Designing an antibody against a molybdopterin synthase sulfur carrier subunit

A tryptophan on a helix is the landmark of this site on the molybdopterin synthase sulfur carrier subunit from Alphaproteobacteria. Around it lie charged side chains, hydrophobic strand residues and the protein's C-terminal tail. The binder is an antibody Fv. Every structure and outcome here is a prediction from assessing modelled interfaces, not a measurement.

Target: MITCVYFAWVREGIGCESETIAPPADCTSLADIIHWLKGQSPGHHRVLADPSALRFAINLDHATLESPIREGDELAIFPPITGG

Starting antibody: VH: EVQLQESGPSLVKPSQTLSLTCSVTGDTSTYDEWSWIRKFPGNKLEYMGYILLPNIFGYHPSLKSRISITRDTSKNQHYLQLSSVTTEDTATYYCANLDNGYWGEGTLVTVSA VL: DIVLTQSPATLSVTPGDSVSLSCRASQSVLDMLHWYQQKSHESPRLLIKYAYTRVSGIPSRFSGSGSGTDFTLSINSVETEDFGMYFCQQALEMLRTFGGGTKLEIK

The predicted pose of the binder on its target:
């Protein structure tokens, strides 16, 4: 089980503040999780379509799409901080 | 209903650190985002920064060397510290949850010798 | 920074007039633009979120339009309680920015 937490326009587009997900056992990277999560609803698909437009944290630390993710982790998804 | 209230000194001397507390009451989430915004004389708004999680925060570049935003989830409070203030930091300071459109009442802070 | 330019700076109208307030962004913010009203001695009040969506409790005479770089707040038949400052705010990035504001005042 992984807890997802959403902020700002990510929250608005997905339609909830947080959710607990049970991805397939072969999802071991953040990229795997994002790909699987895109299929969960039209809102997920729209918001997560371009992961380069997003920022991520796992267990309170900044993460990348290559980061490992494990049972019990907390995944935060939010907009870019600033272009400048 | 969620309510935000800023508290702290209304008068601060130049070179000191401005410290403000935002107290939050009502139905809140541990995943709420908290922001600090200030309004200068002349009705100019400046976004100062945000905190999402204890280690996930960001600050306006012009303030980056002087600002700290922190939170204490157990007290349902978040804090602004702005060091080395000058008279140009005189403003009304707001705490806010921008996702939900909740704003505190604002507190006027005057920086004067 | 994403710079938001609001025009006009001041708009003088008679109650009953319909008005449009402009906000232009220095780069595309998609539909991630919000509108606020701030009356004297009050905190900002969110009117429109994500360019179009009126917040619960906001009168239907307020509406938003636009996307990308050009946005408009429209007020049909201005009422006396509508006078005050109006700000746009981009929410594309976590570090938001505000426009300089439009003052709506009685003619």
């Amino acid at each position: 089980m992984i807890t997802c937490v959403y902020f700002a326009w990510v929250r608005e587009g997905i339609g909830c503040e947080s959710e607990t997900i049970a991805p397939p056992a072969d999802c071991t990277s953040l990229a795997d999780i994002i790909h699987w999560l895109k299929g969960q609803s039209p809102g997920h698909h729209r918001v997560l379509a371009d992961p380069s437009a997003l920022r991520f944290a796992i267990n309170l630390d900044h993460a990348t799409l290559e980061s490992p993710i494990r049972e019990g982790d907390e995944l935060a998804i939010f907009p870019p901080i600033t272009g400048g | 209903e969620v309510q935000l209230q800023e508290s702290g000194p209304s008068l601060v001397k130049p070179s000191q650190t401005l410290s403000l507390t935002c107290s939050v009451t009502g139905d809140t989430s541990t995943y709420d985002e908290w922001s600090w915004i200030r309004k200068f004389p002349g009705n100019k708004l400046e976004y100062m920064g945000y905190i999402l999680l204890p280690n996930i925060f960001g600050y306006h570049p012009s303030l980056k060397s002087r600002i700290s935003i922190t939170r204490d989830t157990s007290k349902n409070q978040h804090y602004l510290q702005l060091s080395s203030v000058t008279t140009e930091d005189t403003a009304t300071y707001y705490c806010a949850n921008l996702d939900n459109g909740y704003w505190g009442e604002g507190t006027l802070v005057t920086v004067s010798a | 920074d994403i710079v938001l330019t609001q025009s006009p700076a001041t708009l003088s109208v008679t109650p009953g007039d319909s008005v449009s307030l402009s906000c232009r962004a220095s780069q595309s913010v998609l539909d991630m633009l919000h509108w606020y009203q701030q009356k004297s001695h009050e905190s900002p009040r969110l009117l429109i979120k994500y360019a179009y969506t009126r917040v619960s409790g906001i009168p239907s005479r307020f509406s938003g339009s636009g996307s990308g770089t050009d946005f408009t707040l429209s007020i049909n038949s201005v009422e006396t309680e509508d006078f005050g400052m109006y700000f746009c705010q981009q929410a594309l990035e976590m570090l938001r920015t505000f426009g300089g504001g439009t003052k709506l005042e009685i003619k």

Heavy and light chain residues carry the prefixes H: and L:, and target residues have none. Numbering is sequential along each chain. Each candidate is built on, and compared with, the best design so far, called the template.

What comes of changing H:leucine 52 to isoleucine, L:methionine 32 to lysine and L:glutamate 93 to glutamine? The candidate outperforms the starting design in silico and becomes the template. H:Ile52, in CDR-H2, still rests on Phe7 and Phe78. L:Lys32, in CDR-L1, stays against Trp9, where a positive charge could suit the aromatic ring. L:Gln93, in CDR-L3, keeps Thr82 but gives up the packing and hydrogen bond with Gly83. The contacts do not reveal which substitution helps.

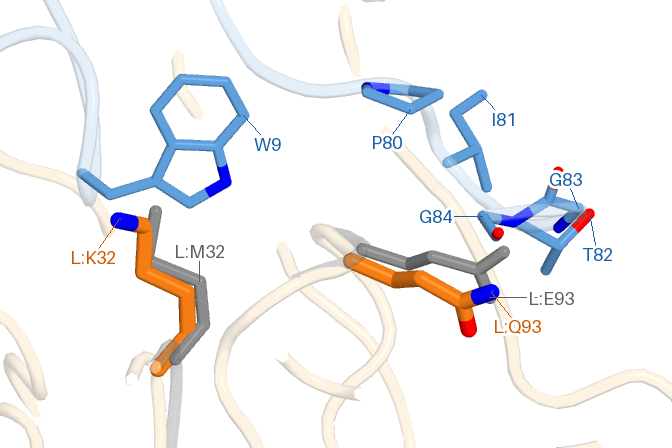
L:glutamate 93 to glutamine and L:methionine 32 to lysine near Trp9, Thr82 and Gly83, with old side chains gray, new ones orange and target residues blue. Throughout, dashed lines are the polar contacts of just the one model drawn; a bond that most other predictions lack is treated as absent in the text.

How do H:tyrosine 31 to valine, H:isoleucine 52 to methionine and L:glutamine 93 to serine fare together? They underperform in silico by a wide margin. In the template, H:Tyr31 of CDR-H1 lies against Val5, Phe7, Ser18 and Glu74, and hydrogen bonds to Glu74 and, through its backbone, to Arg11. Valine only grazes Arg11. The other new residues keep their partners, so the missing tyrosine is the likeliest cause.

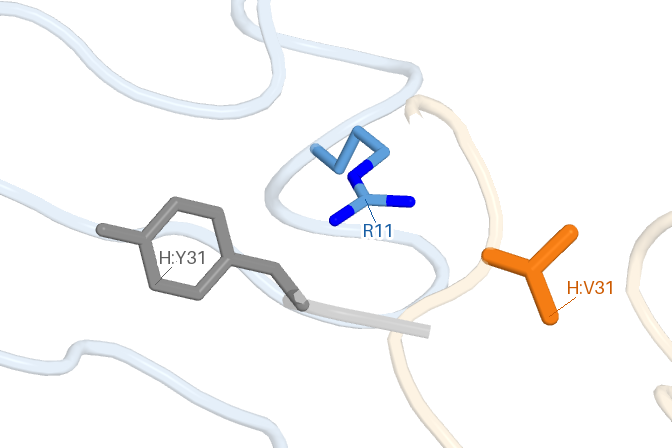
H:tyrosine 31 to valine beside Arg11, with the old binder laid onto the new pose.

What about H:serine 29 to glycine with L:tyrosine 50 to glutamate? This pair underperforms in silico. Glycine has no hydroxyl, and the hydrogen bond from CDR-H1 to Glu17 disappears. In CDR-L2, a ring that touches Trp9 and Glu12 gives way to an acid that leaves Trp9 and probably repels Glu12.

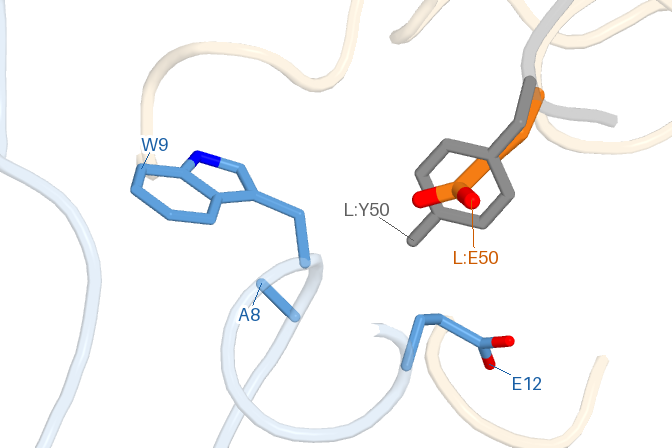
L:tyrosine 50 to glutamate near Ala8, Trp9 and Glu12.

Where do H:isoleucine 52 to phenylalanine and L:tyrosine 50 to valine lead? To a candidate that underperforms heavily in silico. H:Phe52 still meets Phe7 and Phe78, though its bulk may shift the loop, since H:Ile56 leaves Ala57. L:Val50 seems too short to reach Trp9 or Glu12.

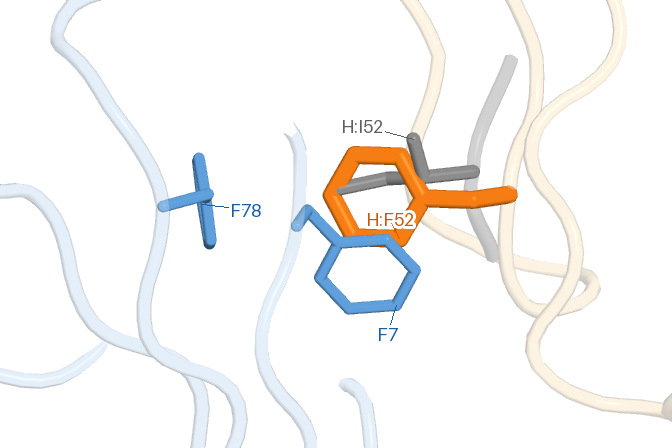
H:isoleucine 52 to phenylalanine beside Phe7 and Phe78.

What does H:serine 29 to asparagine do alone? It underperforms sharply in silico. Asparagine only brushes Glu17, where serine makes a hydrogen bond, and nearby H:Tyr31 slips off Ser18. Being polar is apparently not enough, as the donor must also be well placed.

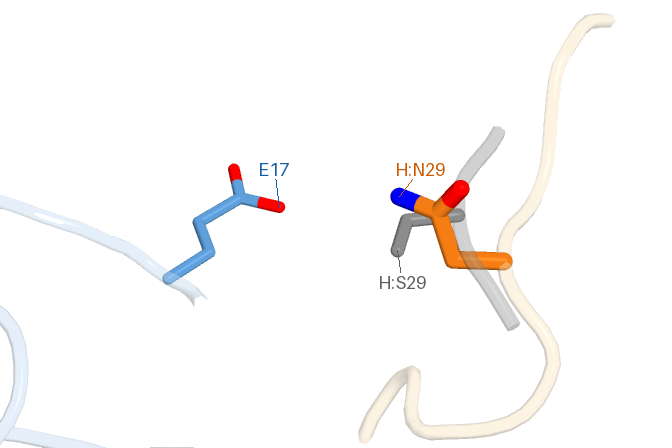
H:serine 29 to asparagine beside Glu17.

And H:serine 29 to aspartate, with L:leucine 92 to isoleucine and L:arginine 96 to glutamine? In silico the trio underperforms severely, and its placement on the target is too uncertain to read new contacts. Aspartate would put a negative charge beside Glu17, a plausible liability. The CDR-L3 substitutions may also matter: in the template, L:Leu92 hydrogen bonds to Trp9 through its backbone and L:Arg96 skims Ala8.

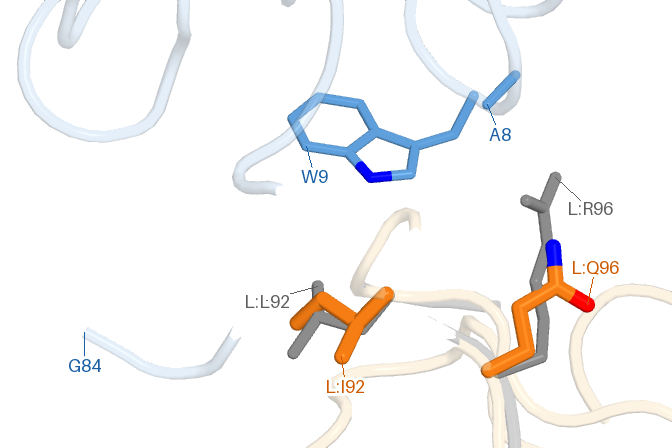
L:leucine 92 to isoleucine and L:arginine 96 to glutamine near Ala8, Trp9 and Gly84.

What follows from H:proline 54 to glycine, H:isoleucine 56 to arginine and L:methionine 94 to isoleucine? The candidate greatly underperforms in silico, with no dependable model of the complex. Glycine may loosen CDR-H2 near Leu60, while arginine brings charge to a position touching Ala57, His62 and Phe78. Branched isoleucine might not fit where L:Met94 lies along Phe78, Pro79 and Ile81 and pairs backbones with Pro80.

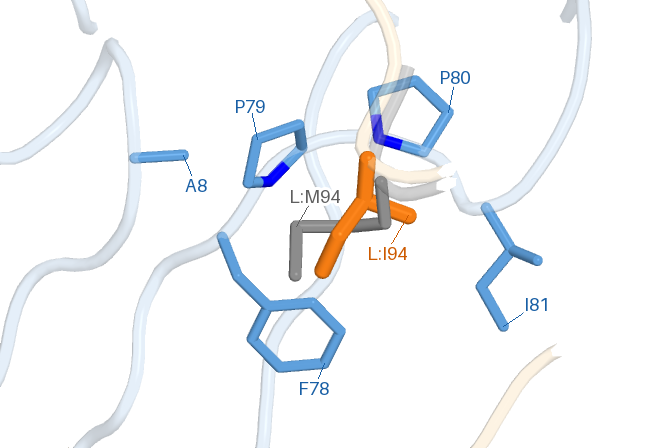
L:methionine 94 to isoleucine near Phe78, Pro79, Pro80 and Ile81.

How does the template respond to H:leucine 53 to phenylalanine, L:tyrosine 50 to isoleucine and L:leucine 92 to proline? The result underperforms in silico. H:Phe53 extends the CDR-H2 contact from Leu60 to Ala57 and Ala76, and L:Pro92 preserves the backbone bond to Trp9. However, L:Ile50 loses Trp9, and CDR-H1 loses its hydrogen bonds to Glu17 and Arg11. These losses appear to outweigh the added packing.

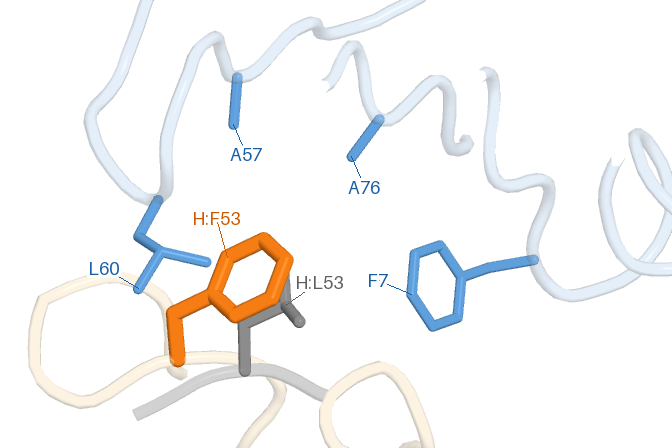
H:leucine 53 to phenylalanine among Phe7, Ala57, Leu60 and Ala76.

What does H:aspartate 99 to tyrosine do alone? It outperforms the template in silico and is carried forward. The aspartate, in CDR-H3, makes only glancing contact with Ala8 and Arg11. Tyrosine lies against both, reaches Glu12 and hydrogen bonds to it. A long ring tipped with a hydroxyl seems well matched to this stretch, and removing an acid near Glu12 may help too.

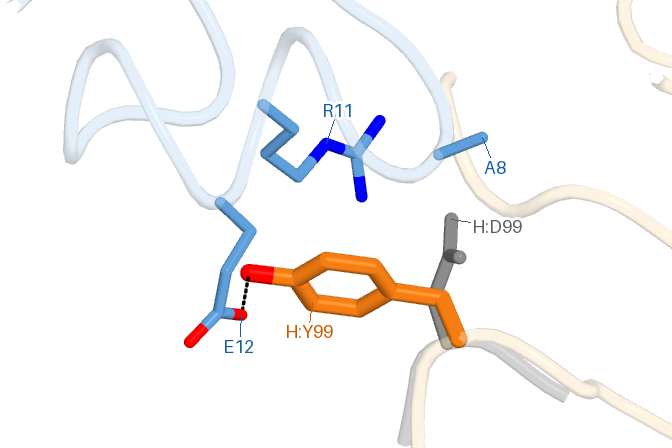
H:aspartate 99 to tyrosine beside Ala8, Arg11 and Glu12.

What happens with H:tyrosine 31 to aspartate, H:tyrosine 50 to aspartate and L:leucine 95 to alanine? The combination underperforms badly in silico and yields no trustworthy binding arrangement. H:Asp31 would replace a well-packed ring with an acid near Glu17 and Glu74. H:Asp50, in CDR-H2, would bring charge toward hydrophobic Ile81, and alanine would remove much of the CDR-L3 side chain that covers Ile81 and Thr82. Any of these could be responsible.

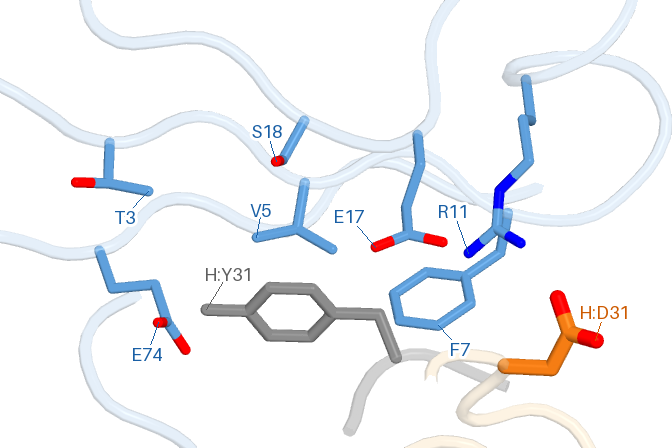
H:tyrosine 31 to aspartate near Val5, Phe7, Glu17 and Glu74, with the variant laid onto the earlier design's pose.

What of H:tyrosine 31 to arginine, paired with H:tyrosine 99 to aspartate? The candidate underperforms in silico. H:Arg31 keeps Val5 and forms a salt bridge with Glu74, but loses Phe7, Arg11, Glu17 and Ser18. H:Asp99 forms a salt bridge with Arg11 and a hydrogen bond to the Ala8 backbone, yet lets go of Glu12. Exposed charge pairs compete with water and seem not to make up for the rings.

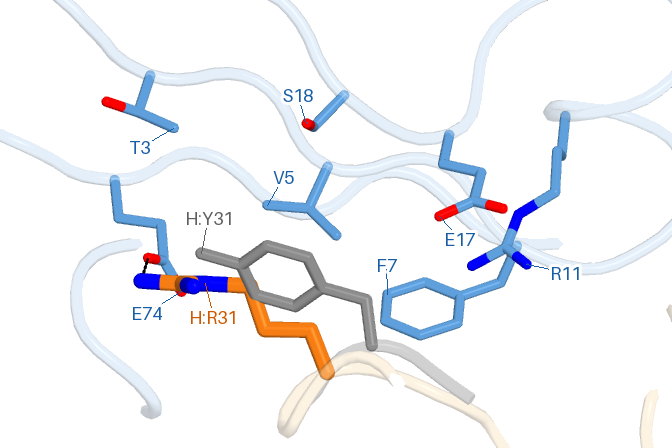
H:tyrosine 31 to arginine near Val5, Phe7, Glu17 and Glu74.

How do H:asparagine 55 to glycine, L:leucine 92 to lysine and L:leucine 95 to isoleucine compare? In silico they underperform by a large margin. H:Asn55 has only light contact around Leu60 to lose, L:Lys92 keeps the backbone bond to Trp9, and L:Ile95 retains Ile81 and Thr82, so local contacts explain little. Elsewhere, H:Ile52 leaves Phe78 and H:Leu53 leaves Phe7, suggesting a shifted fit.

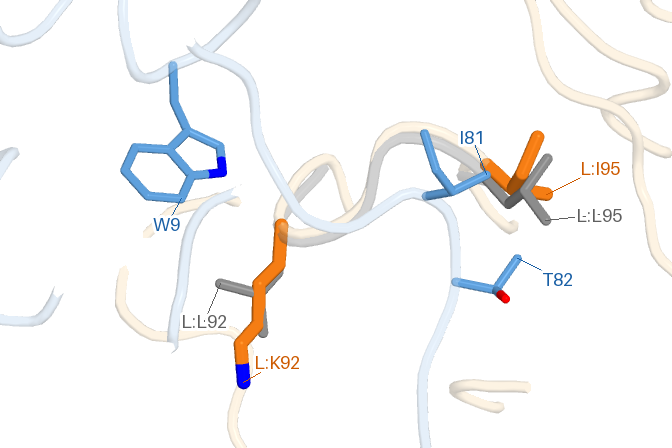
L:leucine 95 to isoleucine and L:leucine 92 to lysine near Trp9, Ile81 and Thr82.

What results from H:leucine 53 to isoleucine, H:tyrosine 99 to arginine and L:tyrosine 50 to arginine? This candidate strongly underperforms in silico, and its modelled position is unreliable. Both tyrosines normally touch Glu12. Arginines could complement that charge, but may repel each other and Arg11. Isoleucine may also disturb the packing on Phe7 and Leu60.

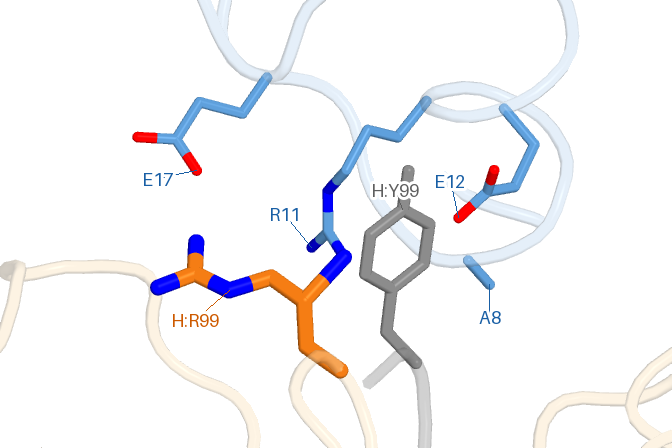
H:tyrosine 99 to arginine near Ala8, Arg11, Glu12 and Glu17.

And H:leucine 53 to isoleucine with L:leucine 95 to tyrosine? The pair falls far behind, underperforming in silico. H:Ile53 holds Leu60 but loses Phe7, while H:Ile52 comes off Phe78 and H:Tyr31 off Glu17 and Ser18. L:Tyr95 keeps leucine's contacts with Ile81 and Thr82. Earlier branching at H:53 or extra bulk at L:95 could be unsettling the interface.

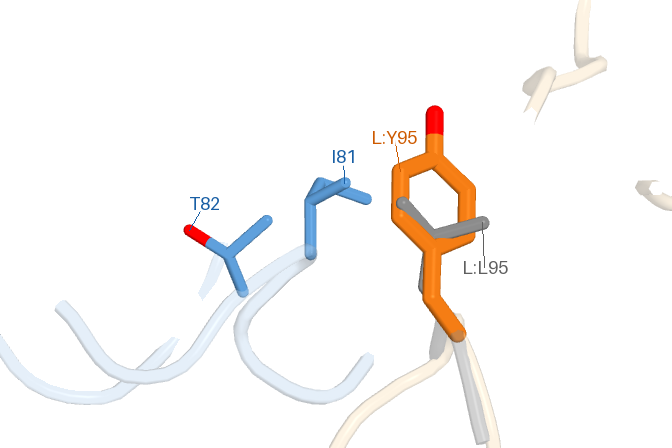
L:leucine 95 to tyrosine beside Ile81 and Thr82.

What comes of H:threonine 30 to lysine with H:tyrosine 50 to phenylalanine? The candidate outperforms the template in silico and replaces it. H:Phe50 settles against Ile81, which tyrosine only grazes, and L:Met94 regains its own contact there. Dropping the hydroxyl plausibly suits this nonpolar neighbor. Neither residue at H:30, in CDR-H1, touches the target steadily, though lysine could contribute by long-range attraction to nearby acids.

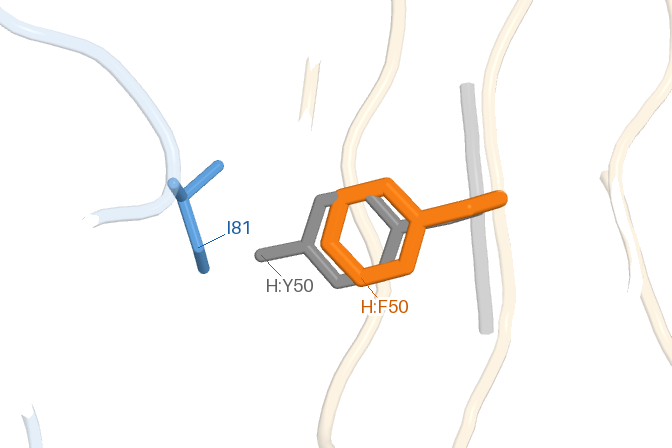
H:tyrosine 50 to phenylalanine beside Ile81.

This candidate is the best overall, far outperforming the starting design in silico with a confidently modelled interface. It carries H:Lys30, H:Phe50, H:Ile52, H:Tyr99, L:Lys32 and L:Gln93.

Final antibody: VH: EVQLQESGPSLVKPSQTLSLTCSVTGDTSKYDEWSWIRKFPGNKLEYMGFIILPNIFGYHPSLKSRISITRDTSKNQHYLQLSSVTTEDTATYYCANLYNGYWGEGTLVTVSA VL: DIVLTQSPATLSVTPGDSVSLSCRASQSVLDKLHWYQQKSHESPRLLIKYAYTRVSGIPSRFSGSGSGTDFTLSINSVETEDFGMYFCQQALQMLRTFGGGTKLEIK

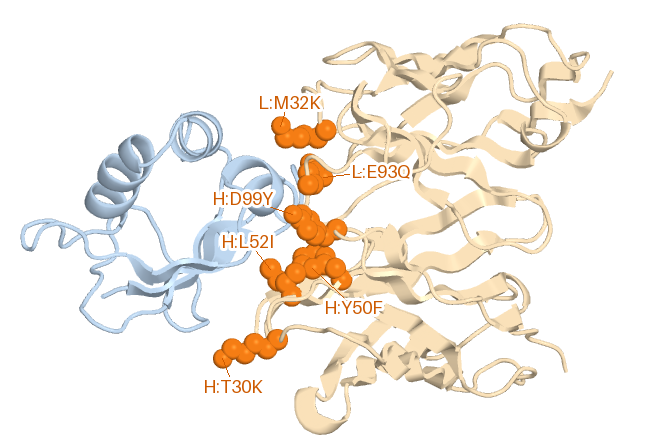
The final complex, with the target pale blue, the binder pale orange and side chains that differ from the start as orange spheres.

What does this target want from a binder? Along its polar side, the predictions favor tyrosines that both pack and reach acidic residues: H:Tyr31 across Val5, Phe7 and Glu74, H:Tyr99 along Ala8, Arg11 and Glu12, and L:Tyr50 against Trp9 and Glu12. They also favor a small hydroxyl at H:29 for Glu17. In the final model, L:Lys32 lies on Trp9 and the framework residue L:Lys49 forms a salt bridge with Glu12.

For Phe7, Leu60 and Phe78, the predictions favor aliphatic H:Ile52, H:Leu53 and H:Ile56. At the tail, they favor H:Phe50 on Ile81, with L:Met94 and L:Leu95 supplying nonpolar packing and backbone hydrogen bonds to Pro80 and Ile81.

They argue against acids facing Glu12, Glu17 or Glu74, against trading those three tyrosines for small or charged residues, and against assuming that similar hydrophobic side chains are interchangeable. Only the effects at H:29 and H:99 are seen in isolation, so the other preferences are inferred from combined substitutions.